User: The target is a DUF3558 domain-containing protein.
Target sequence: MARRLQILLLLVAASLLPHGLMPEPAGAQVPPEQDAGWQSDVGGLRHFTGLRCPDMIGSFNRIKVIQGDAVSLAGCIYTGRDGITAVLRNHLETTGRREALTFSRSYKAAGFEPIKLSGAAASGTSFRTRSWTPTSLCETLWYFSGDQADYTLWLSYTLPTQEIEVGPAVAAFTRALASQN
Starting minibinder: MSEEEKEEEEDKEILEEAKEIFFAIEDAGAQEKGFKDYSDYVKGFDPFETLANAAAIIQALMKKLRKERKA

Folding the sequences together gives this model.
């Protein structure tokens, strides 16, 4: 009898948790440090660590930059057609494979289903996060080794409808990464 | 069905219930803020942070649900 009430109280408490850094009180500002270390470049932005984020990559438009952490130096979030999203991050040289392993472990720890996909996604690591008949949400991460940095590409997309967009997206981001050096 | 297989199937059911509860809560919060759902809302945030938060909540829900099934 009390179990339903306890679950409801947990539901209310969880819905009150802020996403990101802190609650959104009236008059709160986005921290200015999110843009720290970025400067204008022709047709894009450049981080002081060398990551270049064009305004557009293929059909994707940049919507946000992200600050680095202990393992990534910087990143950019892009959105494509029908809400497909891409996250491009640079990492210290030789660390991209470790980040791909961290991605896999984190999704497994959250209880999400690993899946095997074909085509361009076959070379990445993929997880299904939500399912509705006939669709599901999928997360796929690739890592790329570079001479002076490693990179990861993280796509979030809907199966089966956005599967056709994965190949063109990977191709466009791979070309953008070739321009990094 | 072996005892081990029964426990694995029960854990899978608990995990799916925990994920359903998690998304129900987070979708409602996202919609209150004017987004389509949780997946739409989190596109503007660092995915490593949102994944860590999701994992913590889902694990807490599973722990609670296991406890309730034994009561």
């Amino acid at each position: 009898m009390a179990r339903r009430l306890q679950i409801l109280l947990l539901l209310v408490a969880a819905s009150l948790l802020p996403h990101g850094l802190m609650p959104e009180p009236a008059g709160a500002q986005v921290p200015p440090e999110q843009d720290a270390g970025w400067q204008s470049d022709v047709g894009g932005l450049r981080h002081f660590t060398g990551l270049r984020c064009p305004d557009m990559i293929g059909s994707f438009n940049r919507i946000k930059v992200i600050q680095g952490d202990a393992v990534s130096l910087a990143g950019c979030i892009y959105t494509g057609r029908d809400g497909i999203t891409a996250v491009l991050r640079n990492h210290l040289e030789t660390t991209g494979r470790r980040e791909a392993l961290t991605f896999s472990r984190s999704y497994k720890a959250a209880g999400f289903e690993p899946i095997k996909l074909s085509g361009a996604a076959a070379s990445g690591t993929s997880f299904r996060t939500r399912s509705w008949t006939p669709t599901s949400l999928c997360e796929t991460l690739w890592y790329f080794s570079g001479d002076q940095a490693d990179y990861t590409l993280w796509l979030s997309y809907t199966l089966p409808t956005q599967e056709i967009e994965v190949g063109p997206a990977v191709a466009a981001f791979t070309r953008a990464l070739a321009s990094q050096n | 069905m072996s005892e081990e297989e029964k426990e694995e199937e029960e854990d899978k059911e608990i995990l799916e219930e925990a994920k359903e509860i998690f998304f129900a809560i987070e979708d409602a919060g996202a919609q209150e803020k004017g987004f389509k759902d949780y997946s739409d809302y989190v596109k503007g945030f660092d995915p490593f942070e949102t994944l860590a938060n999701a994992a913590a909540i889902i694990q807490a829900l599973m722990k609670k649900l296991r406890k309730e099934r034994k009561a």

Model: All structures here, and all verdicts on whether a change strengthens, weakens or maintains binding, come from computation rather than measurement.

User: The first round is I25H+L51V. Binder I25, in helix 1, rests against target L11, while L51, in helix 3, contacts target S106, Y107 and W154. What happens?

Model: Predicted binding is much stronger, and this becomes the incumbent. H25 only grazes target S15, and V51 sits against F103, S106 and Y107. Binder F48 trades target W154 for E99 and F103, and binder S39 gains a hydrogen bond to R130. The smaller valine may let helix 3 settle differently, but neither substitution can be credited alone.

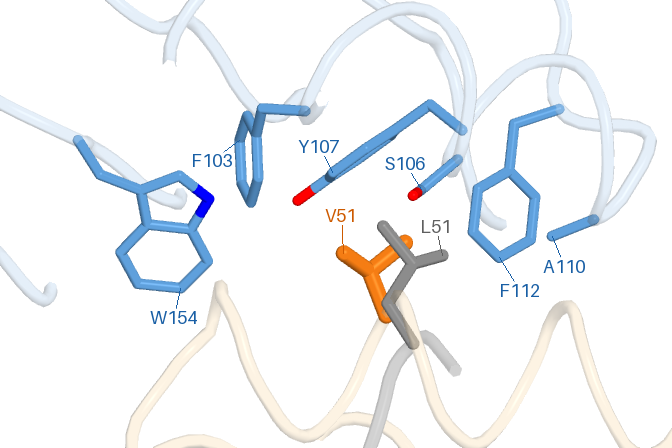
L51V near target F103, S106, Y107 and W154, with the old side chain gray, the new one orange and target residues blue. In every panel, a dashed line is a polar contact in that particular model; some don't hold up in repeat predictions, and the text doesn't count them.

User: What about F23Q+K43Q? Binder F23 lies against target F112 and R130, and K43, in helix 2, touches target T85 and hydrogen-bonds to the G83 backbone.

Model: This is expected to be a far weaker binder, with no reliable placement on the target. Glutamine lacks phenylalanine's flat nonpolar face and lysine's reach and charge, so either loss could be responsible.

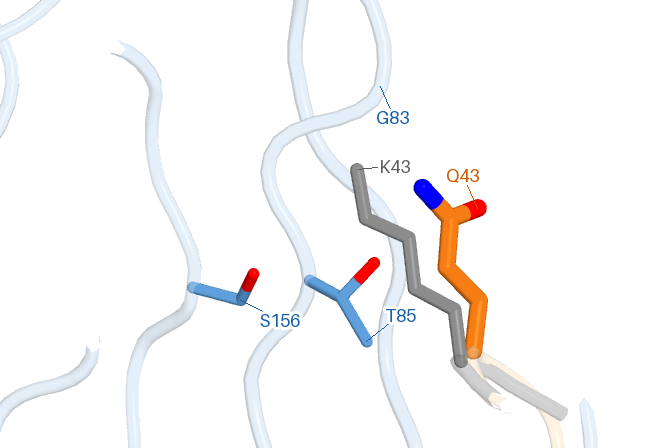
K43Q near target G83, T85 and S156, with the variant laid onto the earlier design's pose.

User: And I58W? That helix 3 isoleucine contacts target A110.

Model: The substitution is expected to reduce affinity sharply. W58 reaches target F112, but the binder shifts, separating its F23 from F112, K19 from G111 and D46 from I66. The bulky indole probably cannot fit without displacing its neighbors.

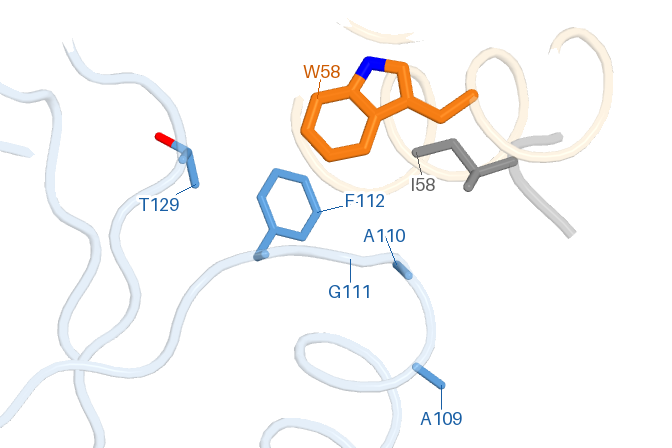
I58W beside target A109, A110, G111 and F112.

User: Next is L15G+F23M, both in helix 1. L15 covers target G111, and F23 meets target F112 and R130.

Model: Predicted binding is much weaker, and the complex has no dependable arrangement. Glycine removes the side chain and tends to destabilize helices, while methionine replaces a rigid ring with a flexible chain. Either or both could explain it.

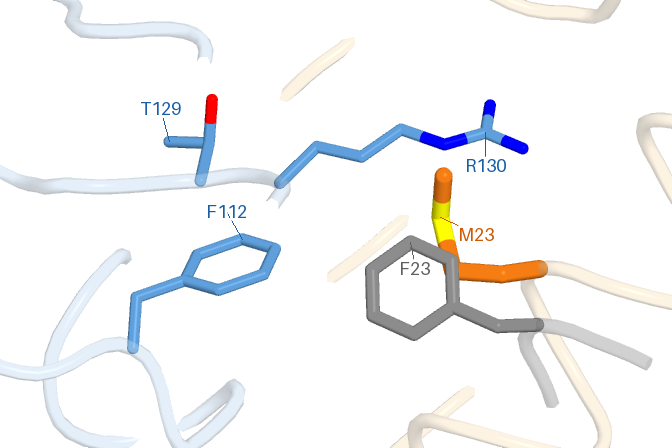
F23M near target F112, T129 and R130.

User: How does D46L fare? Binder D46, in the loop before helix 3, touches target I66 and forms a salt bridge with R89.

Model: It is expected to be a much weaker binder, and its position becomes uncertain. Leucine is similar in shape to aspartate but uncharged, which suggests that pairing with R89 matters more than nonpolar contact with I66.

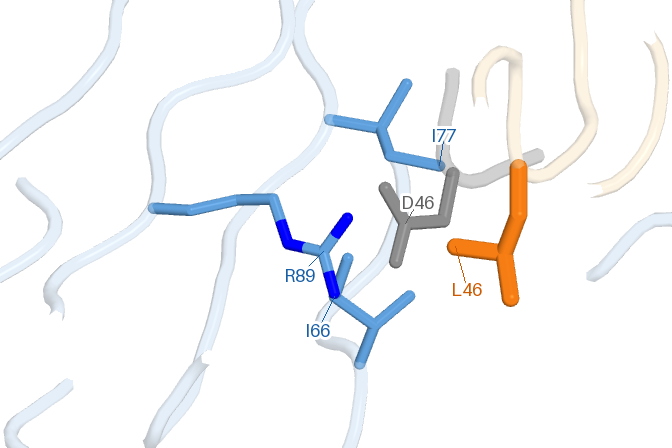
D46L with target I66, I77 and R89.

User: Consider P47M+V51L. Binder P47 starts helix 3 against target V87, F103 and W154, and V51 contacts F103, S106 and Y107.

Model: The pair is expected to reduce affinity greatly, leaving no trustworthy pose. Proline is compact and suits the first turn of a helix, so losing it is a plausible cause. Two enlarged side chains might also crowd each other.

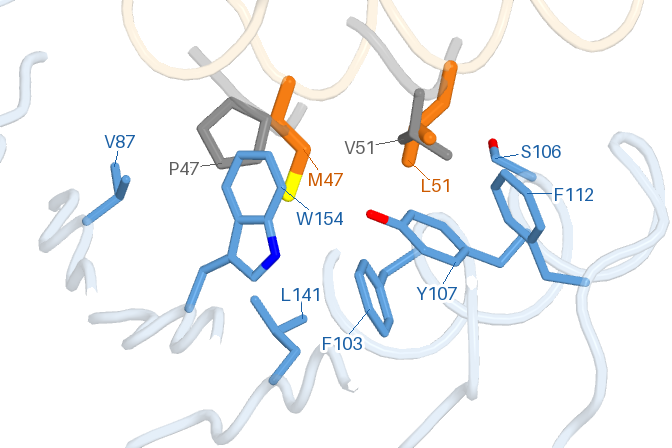
P47M+V51L among target V87, F103, Y107 and W154.

User: What does K64E do? This lysine, late in helix 3, touches target L10.

Model: Predicted binding is stronger, so K64E joins I25H+L51V in the incumbent. E64 forms a salt bridge with target R3 and leans on I7. Reversing the charge probably suits the positively charged start of the target chain.

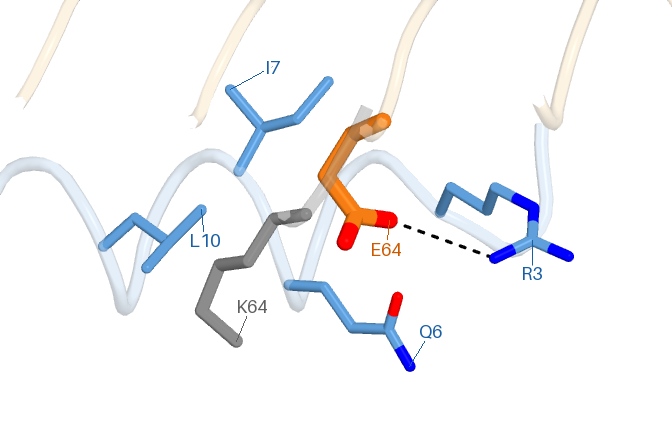
K64E near target R3, Q6, I7 and L10.

User: Now K19N+Y41F. Binder K19 contacts target G111 and F112 and hydrogen-bonds to the G111 backbone. Y41, in helix 2, has no consistent target partner.

Model: Predicted binding is essentially unchanged, and the incumbent stays. N19 hydrogen-bonds to the backbone of target A110 instead, and F41 meets target H19 and P23. Both substitutions may be neutral, or a gain may offset a loss.

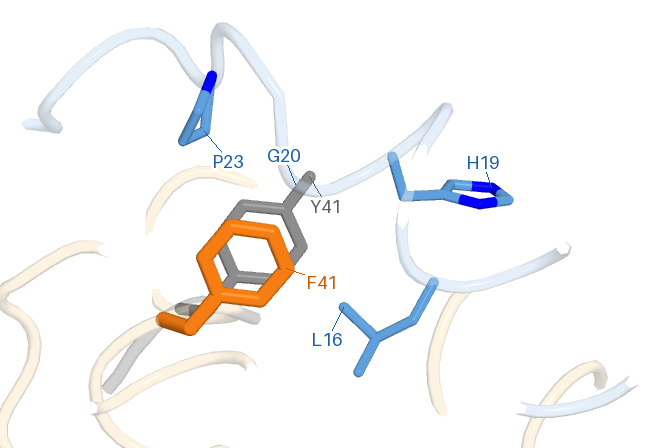
Y41F near target L16, H19, G20 and P23.

User: What about P47R, at the proline that sits against target V87, F103 and W154?

Model: The variant is expected to be a far weaker binder, with no convincing bound position. A long, charged side chain is probably a poor match for this nonpolar patch, and proline's constraint on the backbone is lost too.

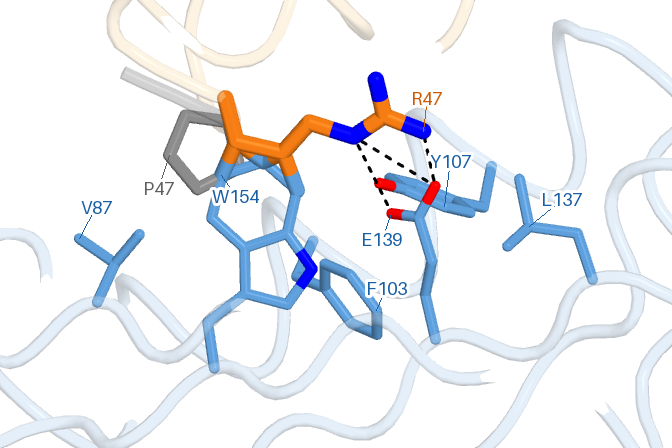
P47R near target V87, F103, E139 and W154.

User: And P47F+F48L? P47 has those same partners, while binder F48 nestles among target R89, H91, E99, F103, L141 and T152.

Model: Predicted binding is again much weaker. F47 keeps F103 and W154, but L48 touches only target T102. The binder moves, gaining a hydrogen bond from H25 to target S15 but losing those from K19 to G111 and S39 to R130. A larger residue at 47 and a smaller one at 48 probably mismatch the surface, though their effects cannot be separated.

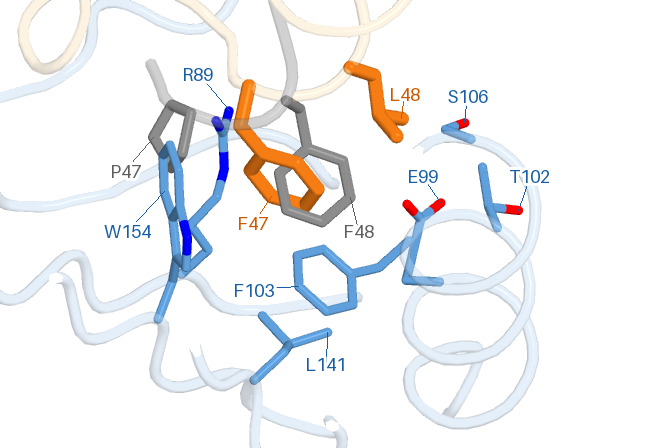
P47F+F48L near target R89, T102, F103 and W154.

User: How about E64Y? Binder E64 pairs with target R3 and touches I7.

Model: This is expected to leave affinity about the same, so E64 is kept. Y64 lies along target R3, Q6, I7 and L10 and hydrogen-bonds to Q6. Binder E68 now pairs with R3 and I21 meets I7, while F45 loses P23. Broader packing and the replacement salt bridge may compensate for the missing glutamate.

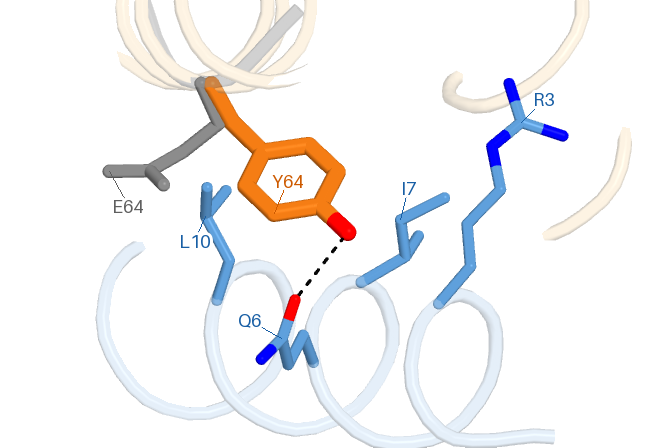
E64Y with target R3, Q6, I7 and L10.

User: What of V42K+V51L? Binder V42, in helix 2, makes no lasting target contact, and V51 rests on target F103, S106 and Y107.

Model: Together they are expected to enhance affinity, and both enter the incumbent. K42 forms a salt bridge with target E139. The restored L51 keeps valine's partners and adds F112, although binder S39 loses its hydrogen bond to R130. The charge pair, the fuller packing or both may be responsible. Leucine's acceptability here also points toward P47M as the likelier problem in P47M+V51L.

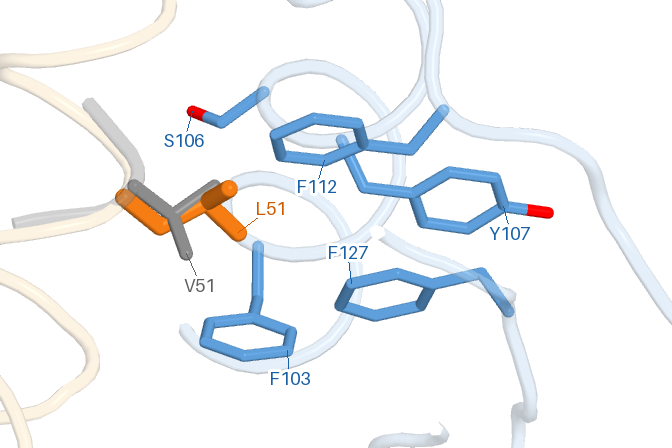
V51L among target F103, S106, Y107, F112 and F127.

User: Next comes F35Y+F48L. Binder F35 is a loop residue without a regular target partner, and F48 occupies the pocket of target R89, H91, E99, F103, L141 and T152.

Model: This is expected to be a much weaker binder. Y35 likewise finds no steady partner, and L48 contacts only W154. The pose shifts, bringing binder L51 to target F127 and W154 but loosening K19, K43 and D46. Both variants containing F48L leave the pocket, suggesting that it needs the aromatic ring, although F48L is never tried alone.

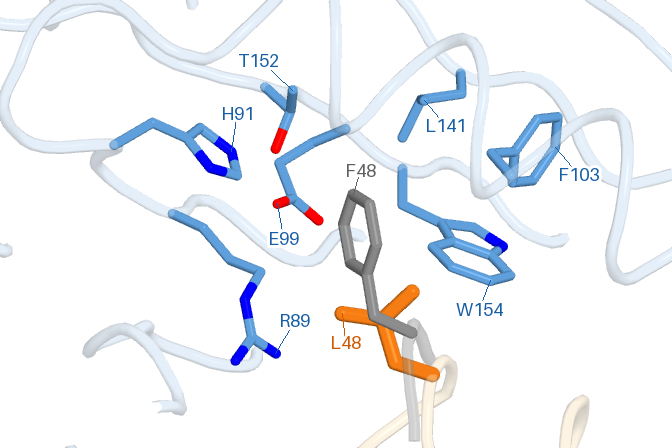
F48L with target R89, H91, E99, F103, L141, T152 and W154.

User: What happens with L15R, where the binder's leucine covers target G111?

Model: Predicted binding is far weaker. R15 still touches G111, but binder F48 loses target H91 and F103, F48 and L51 move onto W154, and D46 packs less closely with R89. Arginine may disturb how the helices sit, though the local contact does not explain these distant changes.

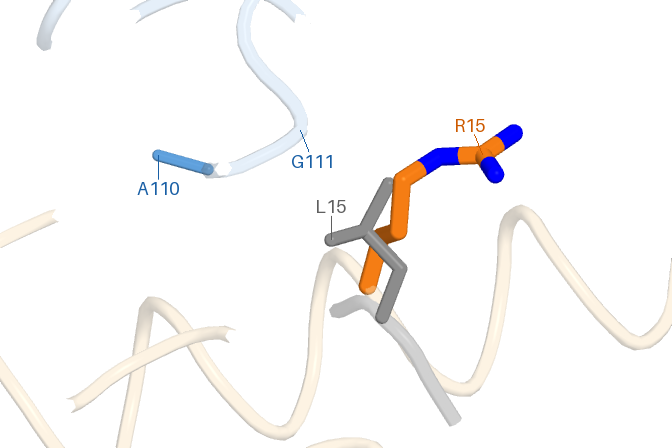
L15R beside target A110 and G111.

User: And L15N, replacing that same leucine over target G111?

Model: It is expected to reduce affinity, though less severely than arginine. N15 keeps G111 and adds a hydrogen bond to the target's A110 backbone. Yet binder F48 loses H91 and E99, F48 and L51 again meet W154, and D46 loosens against R89. Both polar replacements suggest that leucine's nonpolar bulk helps position the binder.

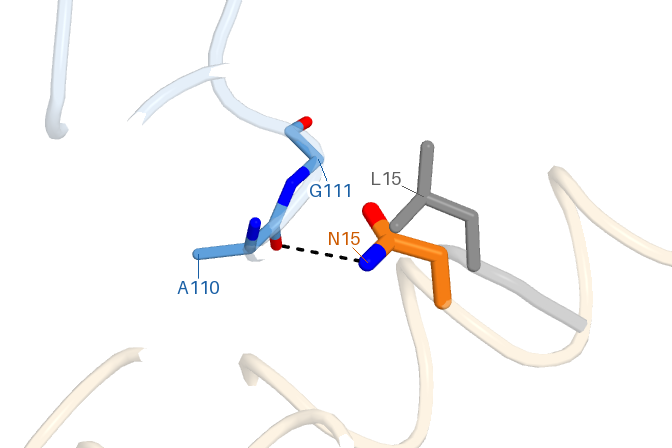
L15N beside target A110 and G111.

User: What about D46T? The binder's aspartate lies against target I66 and R89 and forms a salt bridge with the arginine.

Model: Predicted binding is much weaker. T46 contacts and hydrogen-bonds to target D69 instead, while binder F48 loses H91 and L141, and K19 loses its packing against G111. As with leucine, removing the charge seems costly, and a neutral hydrogen bond apparently cannot replace it.

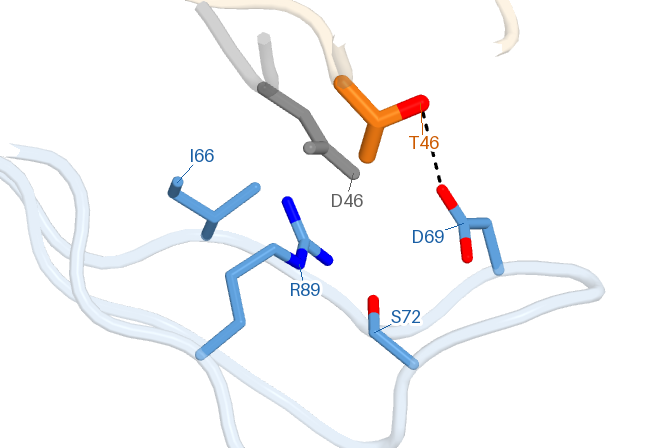
D46T near target I66, D69, S72 and R89.

User: Which design comes out best, and what does this target want?

Model: The best is the incumbent from the V42K+V51L round. It differs from the start by I25H+V42K+K64E, with position 51 back to leucine. Its interface is confidently modelled, and it is expected to be a much stronger binder than the starting design.

Final sequence: MSEEEKEEEEDKEILEEAKEIFFAHEDAGAQEKGFKDYSDYKKGFDPFETLANAAAIIQALMKELRKERKA

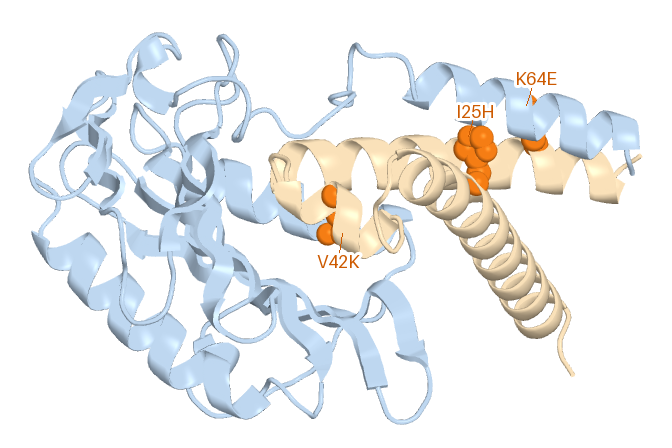
The final complex, with the target pale blue, the binder pale orange and side chains that differ from the start as orange spheres.

The predictions favor a core at the start of binder helix 3: acidic D46 against target R89, compact P47 against V87 and W154, and aromatic F48 in the pocket around H91, F103 and L141. Binder position 51 accommodates valine or leucine against target F103 and Y107, and I58 suits A110 better than tryptophan does. In helix 1, the predictions favor nonpolar L15 over target G111 and, on evidence from paired substitutions only, aromatic F23 against F112 and R130.

Around this core, the modelled complex pairs binder D27 with target R130 and K42 with E139, while binder K19, K43 and Q59 hydrogen-bond to the target backbone. Glutamate or tyrosine is preferred to lysine at binder position 64, although neither E64 nor H25 keeps a steady contact in the final model, so their roles are less certain.

The predictions argue against neutralizing binder D46, enlarging P47 or I58, shrinking F48 and making L15 polar. They give little reward for a new hydrogen bond when it comes at the cost of F48's fit in its pocket.